Changing an antibody Fv against a DUF1508 domain-containing protein

The target is a DUF1508 domain-containing protein, and its sequence is MAAGKKFATIENHETNRRATCHYSSEWGEFTVRFFKGTEHQAGADYKTTDRVDALNTATHWSNEHGR
The binder is an antibody Fv, with residues numbered sequentially along each chain (H: heavy, L: light), and it starts as VH: QVQLQESGPGLVKPSETLSLTCTVSGGSISSGNHWWGWIRQPPGKGLEWIGSIDKSGDTFYNPSLKSRVTISVDTSKNQFSLKMNSMTAADTAVYYCARDGEYSGRLRIYVPGSGFVYWGQGTLVTVSS VL: QSALTQPPSVSGAPGQRVAISCTGSSANIGGSNLFHWYQQLPRTAPKLLIYGNSNRPSGVPDRFSGSQSGTSASLVITGLQPEDEADYFCQSTGSNSPAIVFGTGTKVTVL

Modelled complex:
Amino acid sequence: MAAGKKFATIENHETNRRATCHYSSEWGEFTVRFFKGTEHQAGADYKTTDRVDALNTATHWSNEHGR
Amino acid sequence: QVQLQESGPGLVKPSETLSLTCTVSGGSISSGNHWWGWIRQPPGKGLEWIGSIDKSGDTFYNPSLKSRVTISVDTSKNQFSLKMNSMTAADTAVYYCARDGEYSGRLRIYVPGSGFVYWGQGTLVTVSS
Amino acid sequence: QSALTQPPSVSGAPGQRVAISCTGSSANIGGSNLFHWYQQLPRTAPKLLIYGNSNRPSGVPDRFSGSQSGTSASLVITGLQPEDEADYFCQSTGSNSPAIVFGTGTKVTVL
Repeated sequence: MAAGKKFATIENHETNRRATCHYSSEWGEFTVRFFKGTEHQAGADYKTTDRVDALNTATHWSNEHGR
Repeated sequence: QVQLQESGPGLVKPSETLSLTCTVSGGSISSGNHWWGWIRQPPGKGLEWIGSIDKSGDTFYNPSLKSRVTISVDTSKNQFSLKMNSMTAADTAVYYCARDGEYSGRLRIYVPGSGFVYWGQGTLVTVSS
Repeated sequence: QSALTQPPSVSGAPGQRVAISCTGSSANIGGSNLFHWYQQLPRTAPKLLIYGNSNRPSGVPDRFSGSQSGTSASLVITGLQPEDEADYFCQSTGSNSPAIVFGTGTKVTVL
């Protein structure tokens, strides 16, 4: 399924990690995409129906070093 | 310092389309991942969010207005724009453009509804025959 | 859906304390617990006054403070000054969608 419209970007310039949160109104679903720099971590997309869960997951990913 | 300026016609006939442009200076729409919003205020009344856009062209709209509103961005001109179809007298208002804030710290978090930090001066749009 | 509810007006004498309530419900903001406040002087654009419930942007005097409980928020002005006479709006963001919701607005009058 398409990830939906991006509504949040979380960046950590110290770790070069970034995450984006997307919302699909058609499916009522949030998707988190994970990046190291500009590189999308294919196959790691996280899906949830809870906006807060999406934001927390994106935040946790962006805080991590070297994973 | 980021500055925003609305431009467009002050008078629109009923049933016609409003077209407004917000020109950004002192900063760049393509720098960072901020959300850029349109907000209106009928004379003597409260604020109503119309919609917001980011540099990638992702948009979110007030559900009550969504059917008649299109917001667009042109990063090469450092502008974003509002079109609102089927204008009526009830749409008479001061129209503001504004930049949404970010949460800053170790992380930078760009999400709609972080608080509008920079506002244009506003432009009155009157809908009248 | 409706705006967040604020009293239409509050008043106080110079030096006094006034408080402005901002009431949401599960129906319009879901479980959101983040509120912002704006001051709007006559014929000017709104100015961000408080963000994230209680944080003051640079340049906002510490006599302005905000707080939140559940789906409601409060703005308090202590040491009320004549220049505080303005309209005040709260804002929240829906927890289940990226929609932005403003309060109905409160006129503060300095007696």
All structures and binding effects described here are computed, not measured; they are plausible, but remain predictions.

The first step made three changes to the template, our name for the best design so far: H:p.Asp100Glu and H:p.Val117Asp in CDR-H3, and L:p.Thr93Asn in CDR-L3. The triple variant was inferior by the score, so the template stayed as it was. Neither heavy-chain position had a steady target contact before or after, and L:93 only grazed the target's Arg51 in both versions. Elsewhere, L:Pro98 lost its packing on the target's Phe7, while the backbone of H:Pro112 gained a hydrogen bond to Arg51. The lost nonpolar contact may have contributed, but the three changes cannot be separated.

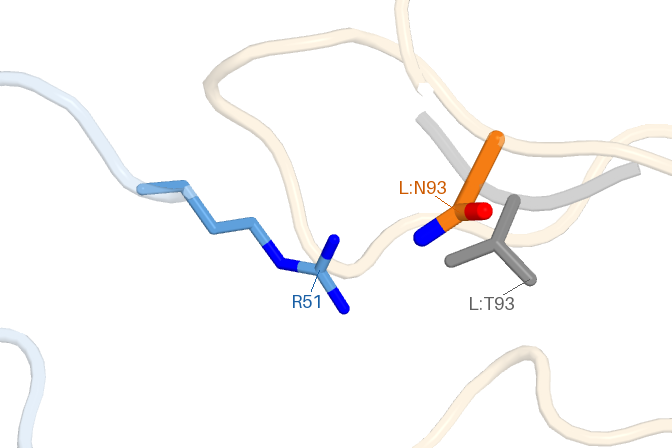
Close-up of L:p.Thr93Asn near the target's Arg51, with the old side chain in gray, the new one in orange and the target's residues in blue. These views use one predicted model apiece and draw its polar contacts as dashes; a bond that most other predictions lack is treated as absent in the text.

The next step combined H:p.Ser56Glu in CDR-H2 with H:p.Arg108Asn and H:p.Tyr110Gln in CDR-H3. It came out far behind in the prediction, and the template was kept. In the template, H:Ser56 lightly touched the target's Lys6, H:Arg108 paired backbone to backbone with Glu11, and H:Tyr110 did the same with Thr9 while also packing against it. The model of the variant was too uncertain to show what became of these contacts, so the loss cannot be assigned to any one change.

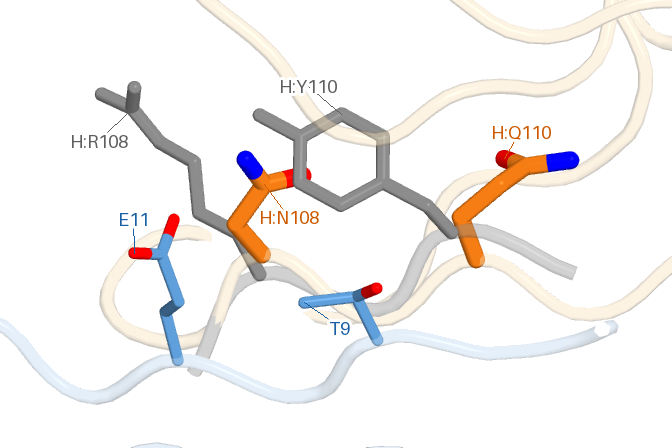
Close-up of H:p.Arg108Asn and H:p.Tyr110Gln, with the target's Thr9 and Glu11.

Then came H:p.Asp54Asn in CDR-H2, H:p.Tyr110Leu in CDR-H3 and L:p.Asn96Phe in CDR-L3. The prediction was a large loss, and the template did not change. H:Asp54 had formed a salt bridge with the target's Lys6, which neutral asparagine cannot do. H:Tyr110 had packed on Thr9, and L:Asn96 had lightly touched Tyr23 and Phe30. Losing the charge pair may have hurt, but no reliable pose was available to check, and the changes came together.

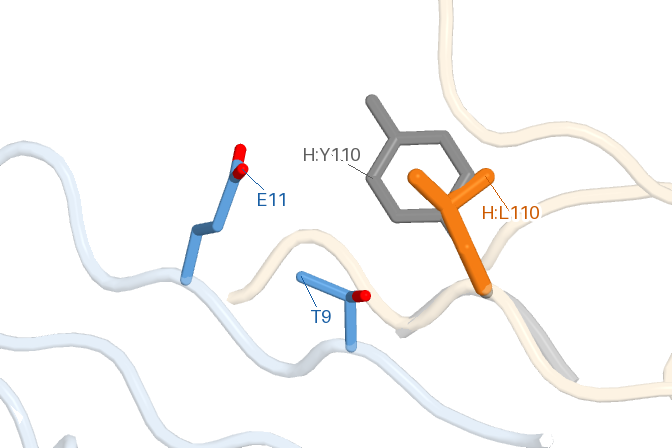
Close-up of H:p.Tyr110Leu, with the target's Thr9 and Glu11.

L:p.Ser95Leu, in CDR-L3, was tried alone. By the score it was level with the template, which was retained. Serine had made only slight contact with the target's Arg51, and leucine did the same. The larger nonpolar side chain found no new partner, which probably explains why so little changed.

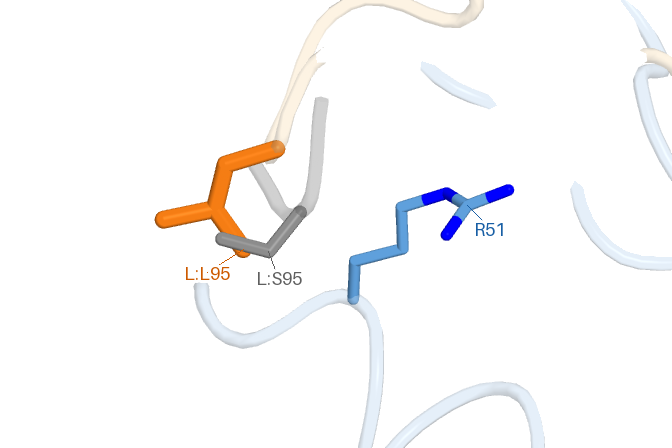
Close-up of L:p.Ser95Leu near the target's Arg51.

H:p.Leu107Ala, in CDR-H3, was also a single change. It was far superior by the score and became the new template. H:Leu107 had packed on the target's Ile10, Asn12, Thr59, Ser62 and Asn63; alanine gave up that packing, and its backbone hydrogen-bonded to Asn63. Next to it, H:Arg106 lost its salt bridge with Glu14 but packed on Asn63, and its backbone hydrogen-bonded to Asn12. Counting contacts would not have predicted this gain. A likely reading is that less bulk at 107 let the loop settle better against this polar patch.

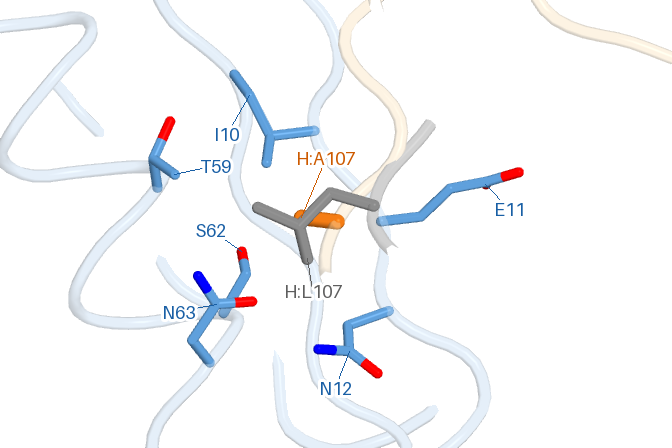
Close-up of H:p.Leu107Ala, with the target's Ile10, Glu11, Asn12, Thr59, Ser62 and Asn63.

On this new template, H:p.Ala107His was paired with L:p.Thr93Ser. The result was a large predicted loss, so H:Ala107 and L:Thr93 both stayed. The alanine's backbone had been bonded to the target's Asn63, and L:Thr93 had brushed Arg51. The variant's pose was not dependable, so its contacts explain nothing directly. The bulk of histidine may be at fault, though the light-chain change came with it.

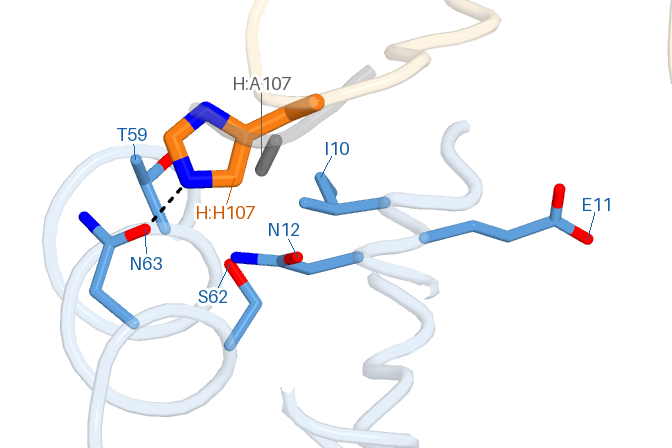
Close-up of H:p.Ala107His, with the target's Ile10, Glu11, Asn12, Thr59, Ser62 and Asn63.

The following step joined H:p.Ser56Glu and H:p.Thr59Gly in CDR-H2 with H:p.Tyr110Phe in CDR-H3. The trio came out ahead in the prediction, and all three changes were carried forward. H:Glu56 now formed a salt bridge with the target's Lys6, where serine had barely reached it. H:Gly59 kept the backbone hydrogen bond to Lys5, and H:Phe110 kept its backbone pairing with Thr9, though the packing there was no longer seen. The new pairing of opposite charges is a plausible source of the gain, but the step does not isolate it.

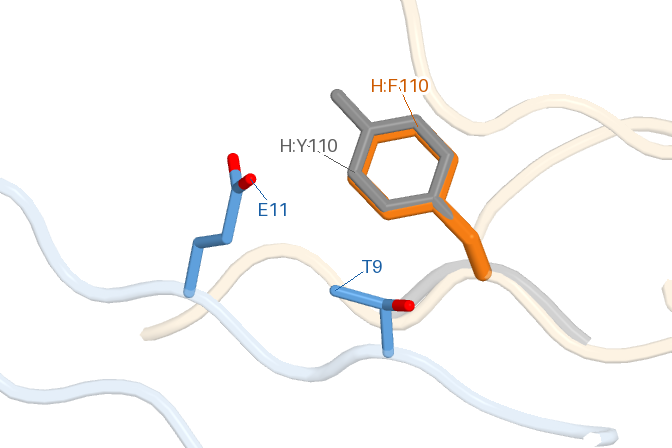
Close-up of H:p.Tyr110Phe, with the target's Thr9 and Glu11.

Next were H:p.Asp54Asn in CDR-H2, H:p.Ile109Val in CDR-H3 and L:p.Ser95Ala in CDR-L3. Together they were on a par with the template by the score, and none was adopted. H:Asn54 lost the salt bridge with the target's Lys6 and merely grazed it. H:Val109 still packed on Ile10, as isoleucine had, while L:Ala95 lost its faint touch on Arg51. L:Ser97 newly packed on Tyr23. These losses and gains may have offset one another.

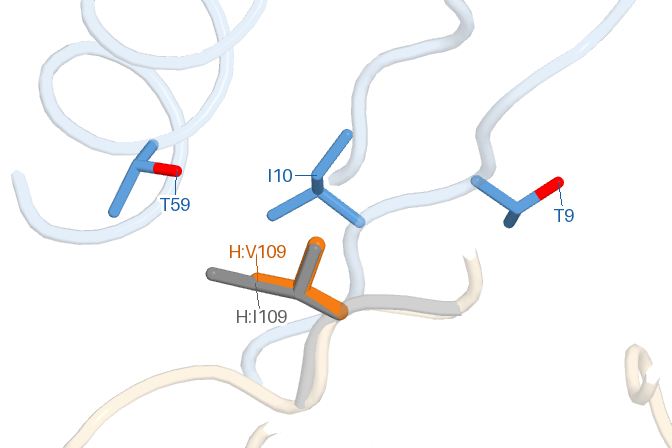
Close-up of H:p.Ile109Val, with the target's Thr9, Ile10 and Thr59.

Another trio followed: H:p.Phe110Leu and H:p.Val111Asn in CDR-H3, and L:p.Ser97Gly in CDR-L3. It was far inferior by the score, and the template stood. H:Val111 had packed on the target's Phe7 and Ala8, a nonpolar setting that a polar asparagine probably suits less well. H:Phe110 had paired through its backbone with Thr9, and L:Ser97 had brushed Arg51. With no trustworthy pose, the share of each change remains unknown.

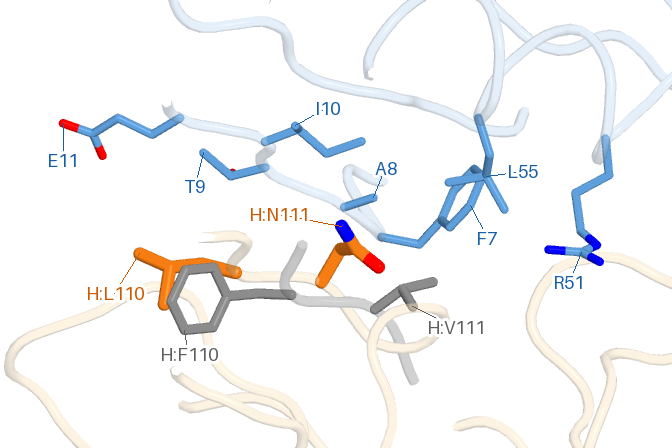
Close-up of H:p.Val111Asn and H:p.Phe110Leu, with the target's Phe7, Ala8, Thr9, Ile10, Glu11, Arg51 and Leu55.

H:p.Ala107Asp was tested by itself. It brought a large predicted loss, and alanine was kept. The aspartate lightly touched the target's Ile10, Glu11, Asn12, Thr59, Ser62 and Asn63, a wider set than alanine had reached, but H:Arg106 lost its packing on Asn63. Placing a negative charge near the target's Glu11 is probably unfavorable, and the side chain is also larger than alanine's.

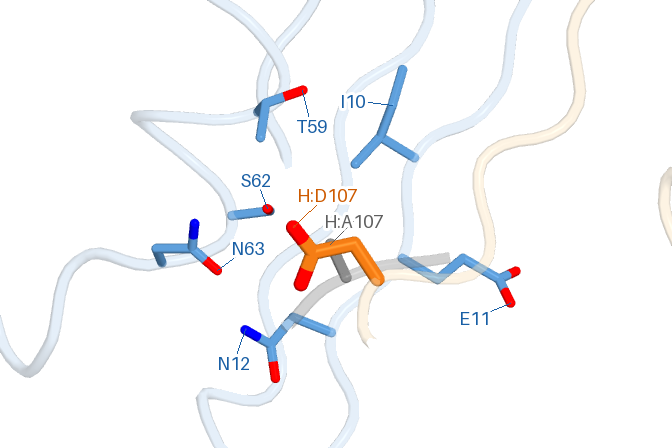
Close-up of H:p.Ala107Asp, with the target's Ile10, Glu11, Asn12, Thr59, Ser62 and Asn63.

L:p.Ser95Arg, again a single change in CDR-L3, was next. The prediction put it level with the template, so serine remained. The arginine formed a salt bridge with the target's Asp50, and the backbone of H:Pro112 gained a hydrogen bond to Arg51. The contacts do not explain why these additions brought no gain; perhaps a charge pair at this spot adds little.

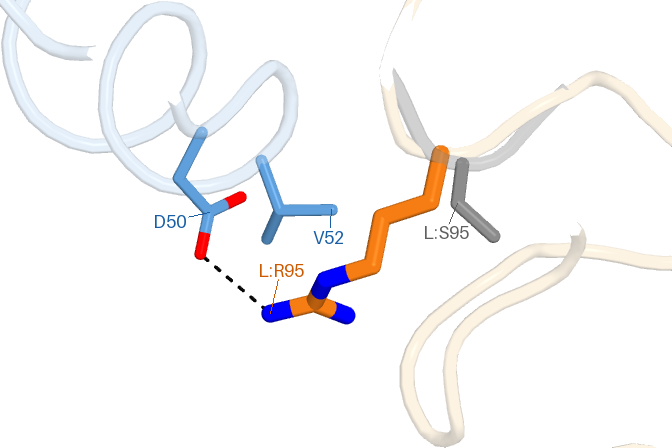
Close-up of L:p.Ser95Arg, with the target's Asp50 and Val52.

Two CDR-H3 changes were then combined, H:p.Ala107Arg and H:p.Phe110Leu. The pair fell far behind in the prediction, and neither was kept. H:Ala107 had made light contact with the target's Ile10, Glu11, Asn12 and Asn63, and H:Phe110 had its backbone pairing with Thr9. No dependable pose was available for the variant. The size of arginine is a possible cause, but so is the loss of the aromatic ring at 110.

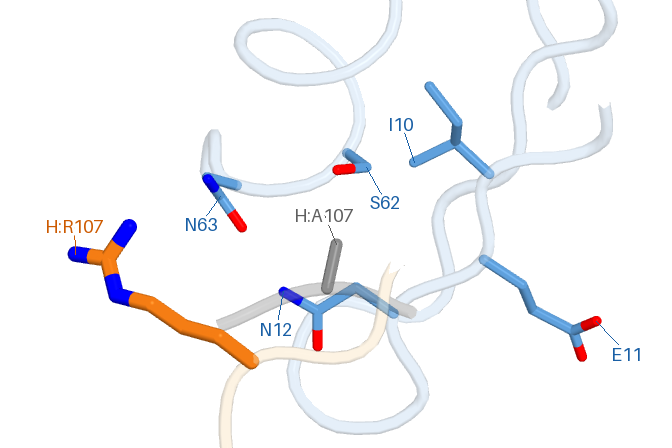
Close-up of H:p.Ala107Arg, with the target's Ile10, Glu11, Asn12, Ser62 and Asn63.

The step after that brought H:p.Ala107Leu, H:p.Phe110Tyr and L:p.Ser95Asp together. It was far inferior by the score, and the template was unchanged. H:Leu107 again packed on the target's Ile10, Asn12, Thr59, Ser62 and Asn63, and H:Arg106 regained its salt bridge with Glu14 but lost its packing on Asn63. H:Tyr110 kept the backbone pairing with Thr9, and L:Asp95 touched Phe30 and Arg51 only lightly. The return of bulk at 107 is the likeliest cause, since that position had mattered when changed alone.

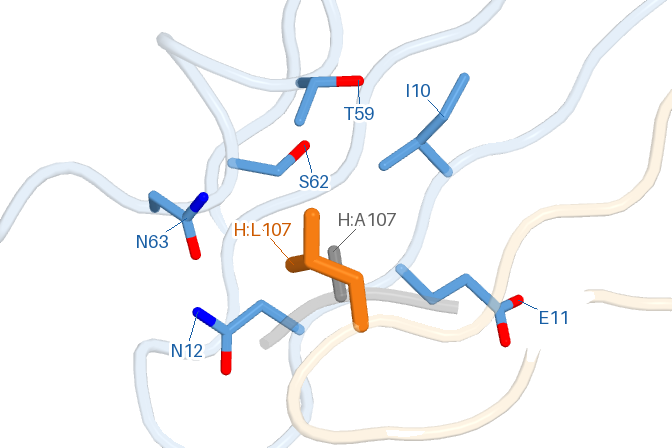
Close-up of H:p.Ala107Leu, with the target's Ile10, Glu11, Asn12, Thr59, Ser62 and Asn63.

H:p.Phe110Leu was also paired with L:p.Ser95Lys. This gave a large predicted loss, and the template was retained. The backbone pairing of H:110 with the target's Thr9 survived, and H:Arg108 even gained a salt bridge with Glu11, while L:Lys95 had no steady contact. The contacts therefore do not account for the drop. Losing the aromatic ring may matter, but lysine was present too.

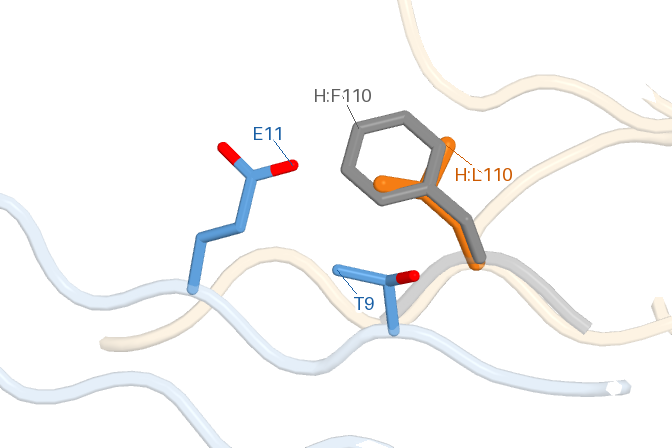
Close-up of H:p.Phe110Leu, with the target's Thr9 and Glu11.

H:p.Gly59Ser, in CDR-H2, was tried alone. It matched the template in the prediction, and glycine stayed. The backbone hydrogen bond to the target's Lys5 was there with either residue. Because the backbone makes this contact, a small change of side chain would be expected to matter little.

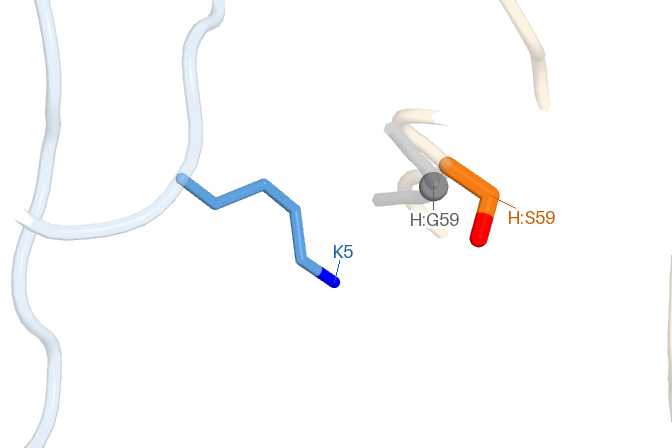
Close-up of H:p.Gly59Ser near the target's Lys5.

Two light-chain changes came next, L:p.Phe35Val in CDR-L1 and L:p.Thr93Val in CDR-L3. The pair was superior by the score, and both entered the template. L:35 had no steady target contact before or after, but L:Val93 packed on the target's Arg51, which threonine had only brushed. L:Asn33 gained a hydrogen bond to Arg51, H:Ile109 packed on Thr59, and H:Val111 packed on Leu55. Valine's nonpolar surface may suit the long side chain of Arg51, though the two changes were never separated.

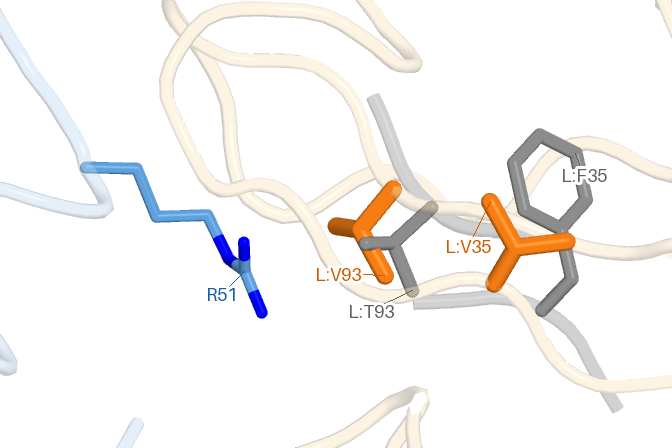
Close-up of L:p.Thr93Val and L:p.Phe35Val, with the target's Arg51.

H:p.Asp58Asn, in CDR-H2, was a single change. It was about equal to the template by the score and was not adopted. H:Asp58 had packed on the target's Lys5 and formed a salt bridge with Lys6; asparagine kept only the packing, and H:Asp54 lost its own salt bridge with Lys6 as well. One reading is that the remaining acid, H:Glu56, was enough for this lysine.

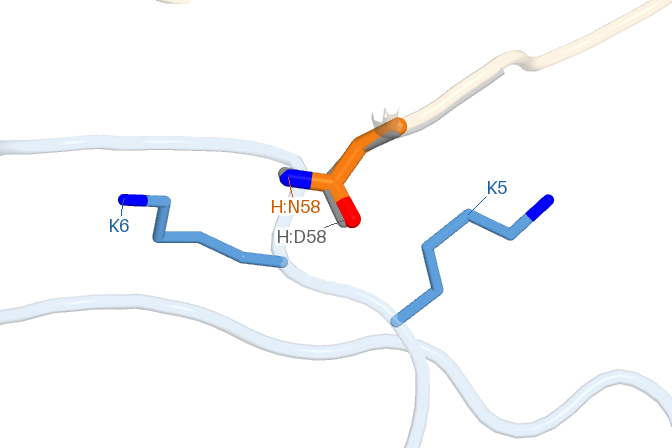
Close-up of H:p.Asp58Asn, with the target's Lys5 and Lys6.

The best design overall therefore carries H:p.Ser56Glu, H:p.Thr59Gly, H:p.Leu107Ala, H:p.Tyr110Phe, L:p.Phe35Val and L:p.Thr93Val, and is predicted to be far superior to the starting antibody. Its sequence is VH: QVQLQESGPGLVKPSETLSLTCTVSGGSISSGNHWWGWIRQPPGKGLEWIGSIDKEGDGFYNPSLKSRVTISVDTSKNQFSLKMNSMTAADTAVYYCARDGEYSGRARIFVPGSGFVYWGQGTLVTVSS VL: QSALTQPPSVSGAPGQRVAISCTGSSANIGGSNLVHWYQQLPRTAPKLLIYGNSNRPSGVPDRFSGSQSGTSASLVITGLQPEDEADYFCQSVGSNSPAIVFGTGTKVTVL

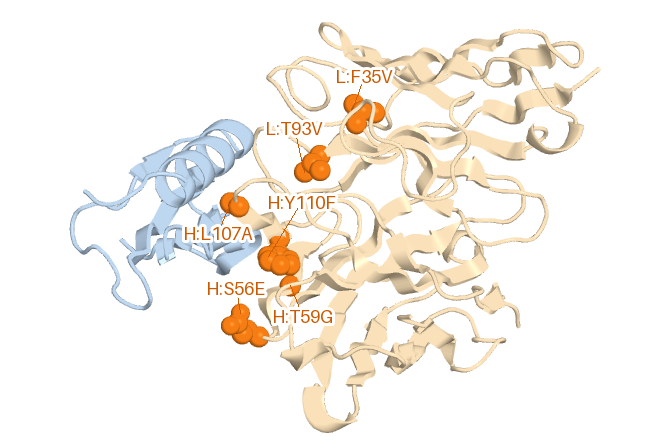
The whole final complex, with the target in pale blue, the binder in pale orange and the side chains that differ from the start shown as orange spheres.

What does this target want from a binder? The predictions most clearly favor a small residue at H:107: alanine far outscored leucine, and aspartate alone was a large loss. Histidine, arginine and a return to leucine also did badly, though in company. At H:110 they favor an aromatic residue beside the target's Thr9; leucine failed every time, but never alone. Nonpolar side chains at H:109, H:111 and H:112 suit Ile10, Phe7 and Ala8, and asparagine at H:111 is best avoided, with the doubt that it was tested in a group. Acids at H:54, H:56 and H:58 match Lys5 and Lys6 in charge, yet neutral replacements at 54 or 58 could cost little, so no single acid is shown to be essential. H:Asn33, H:Trp35 and H:Phe60 hold Thr9, Glu11 and the Lys5 to Phe7 stretch, but were never varied. On the light chain, valine at L:93 is favored against Arg51, while L:95 tolerated leucine or arginine without gain. The broader lesson is that more contacts did not reliably mean a better prediction.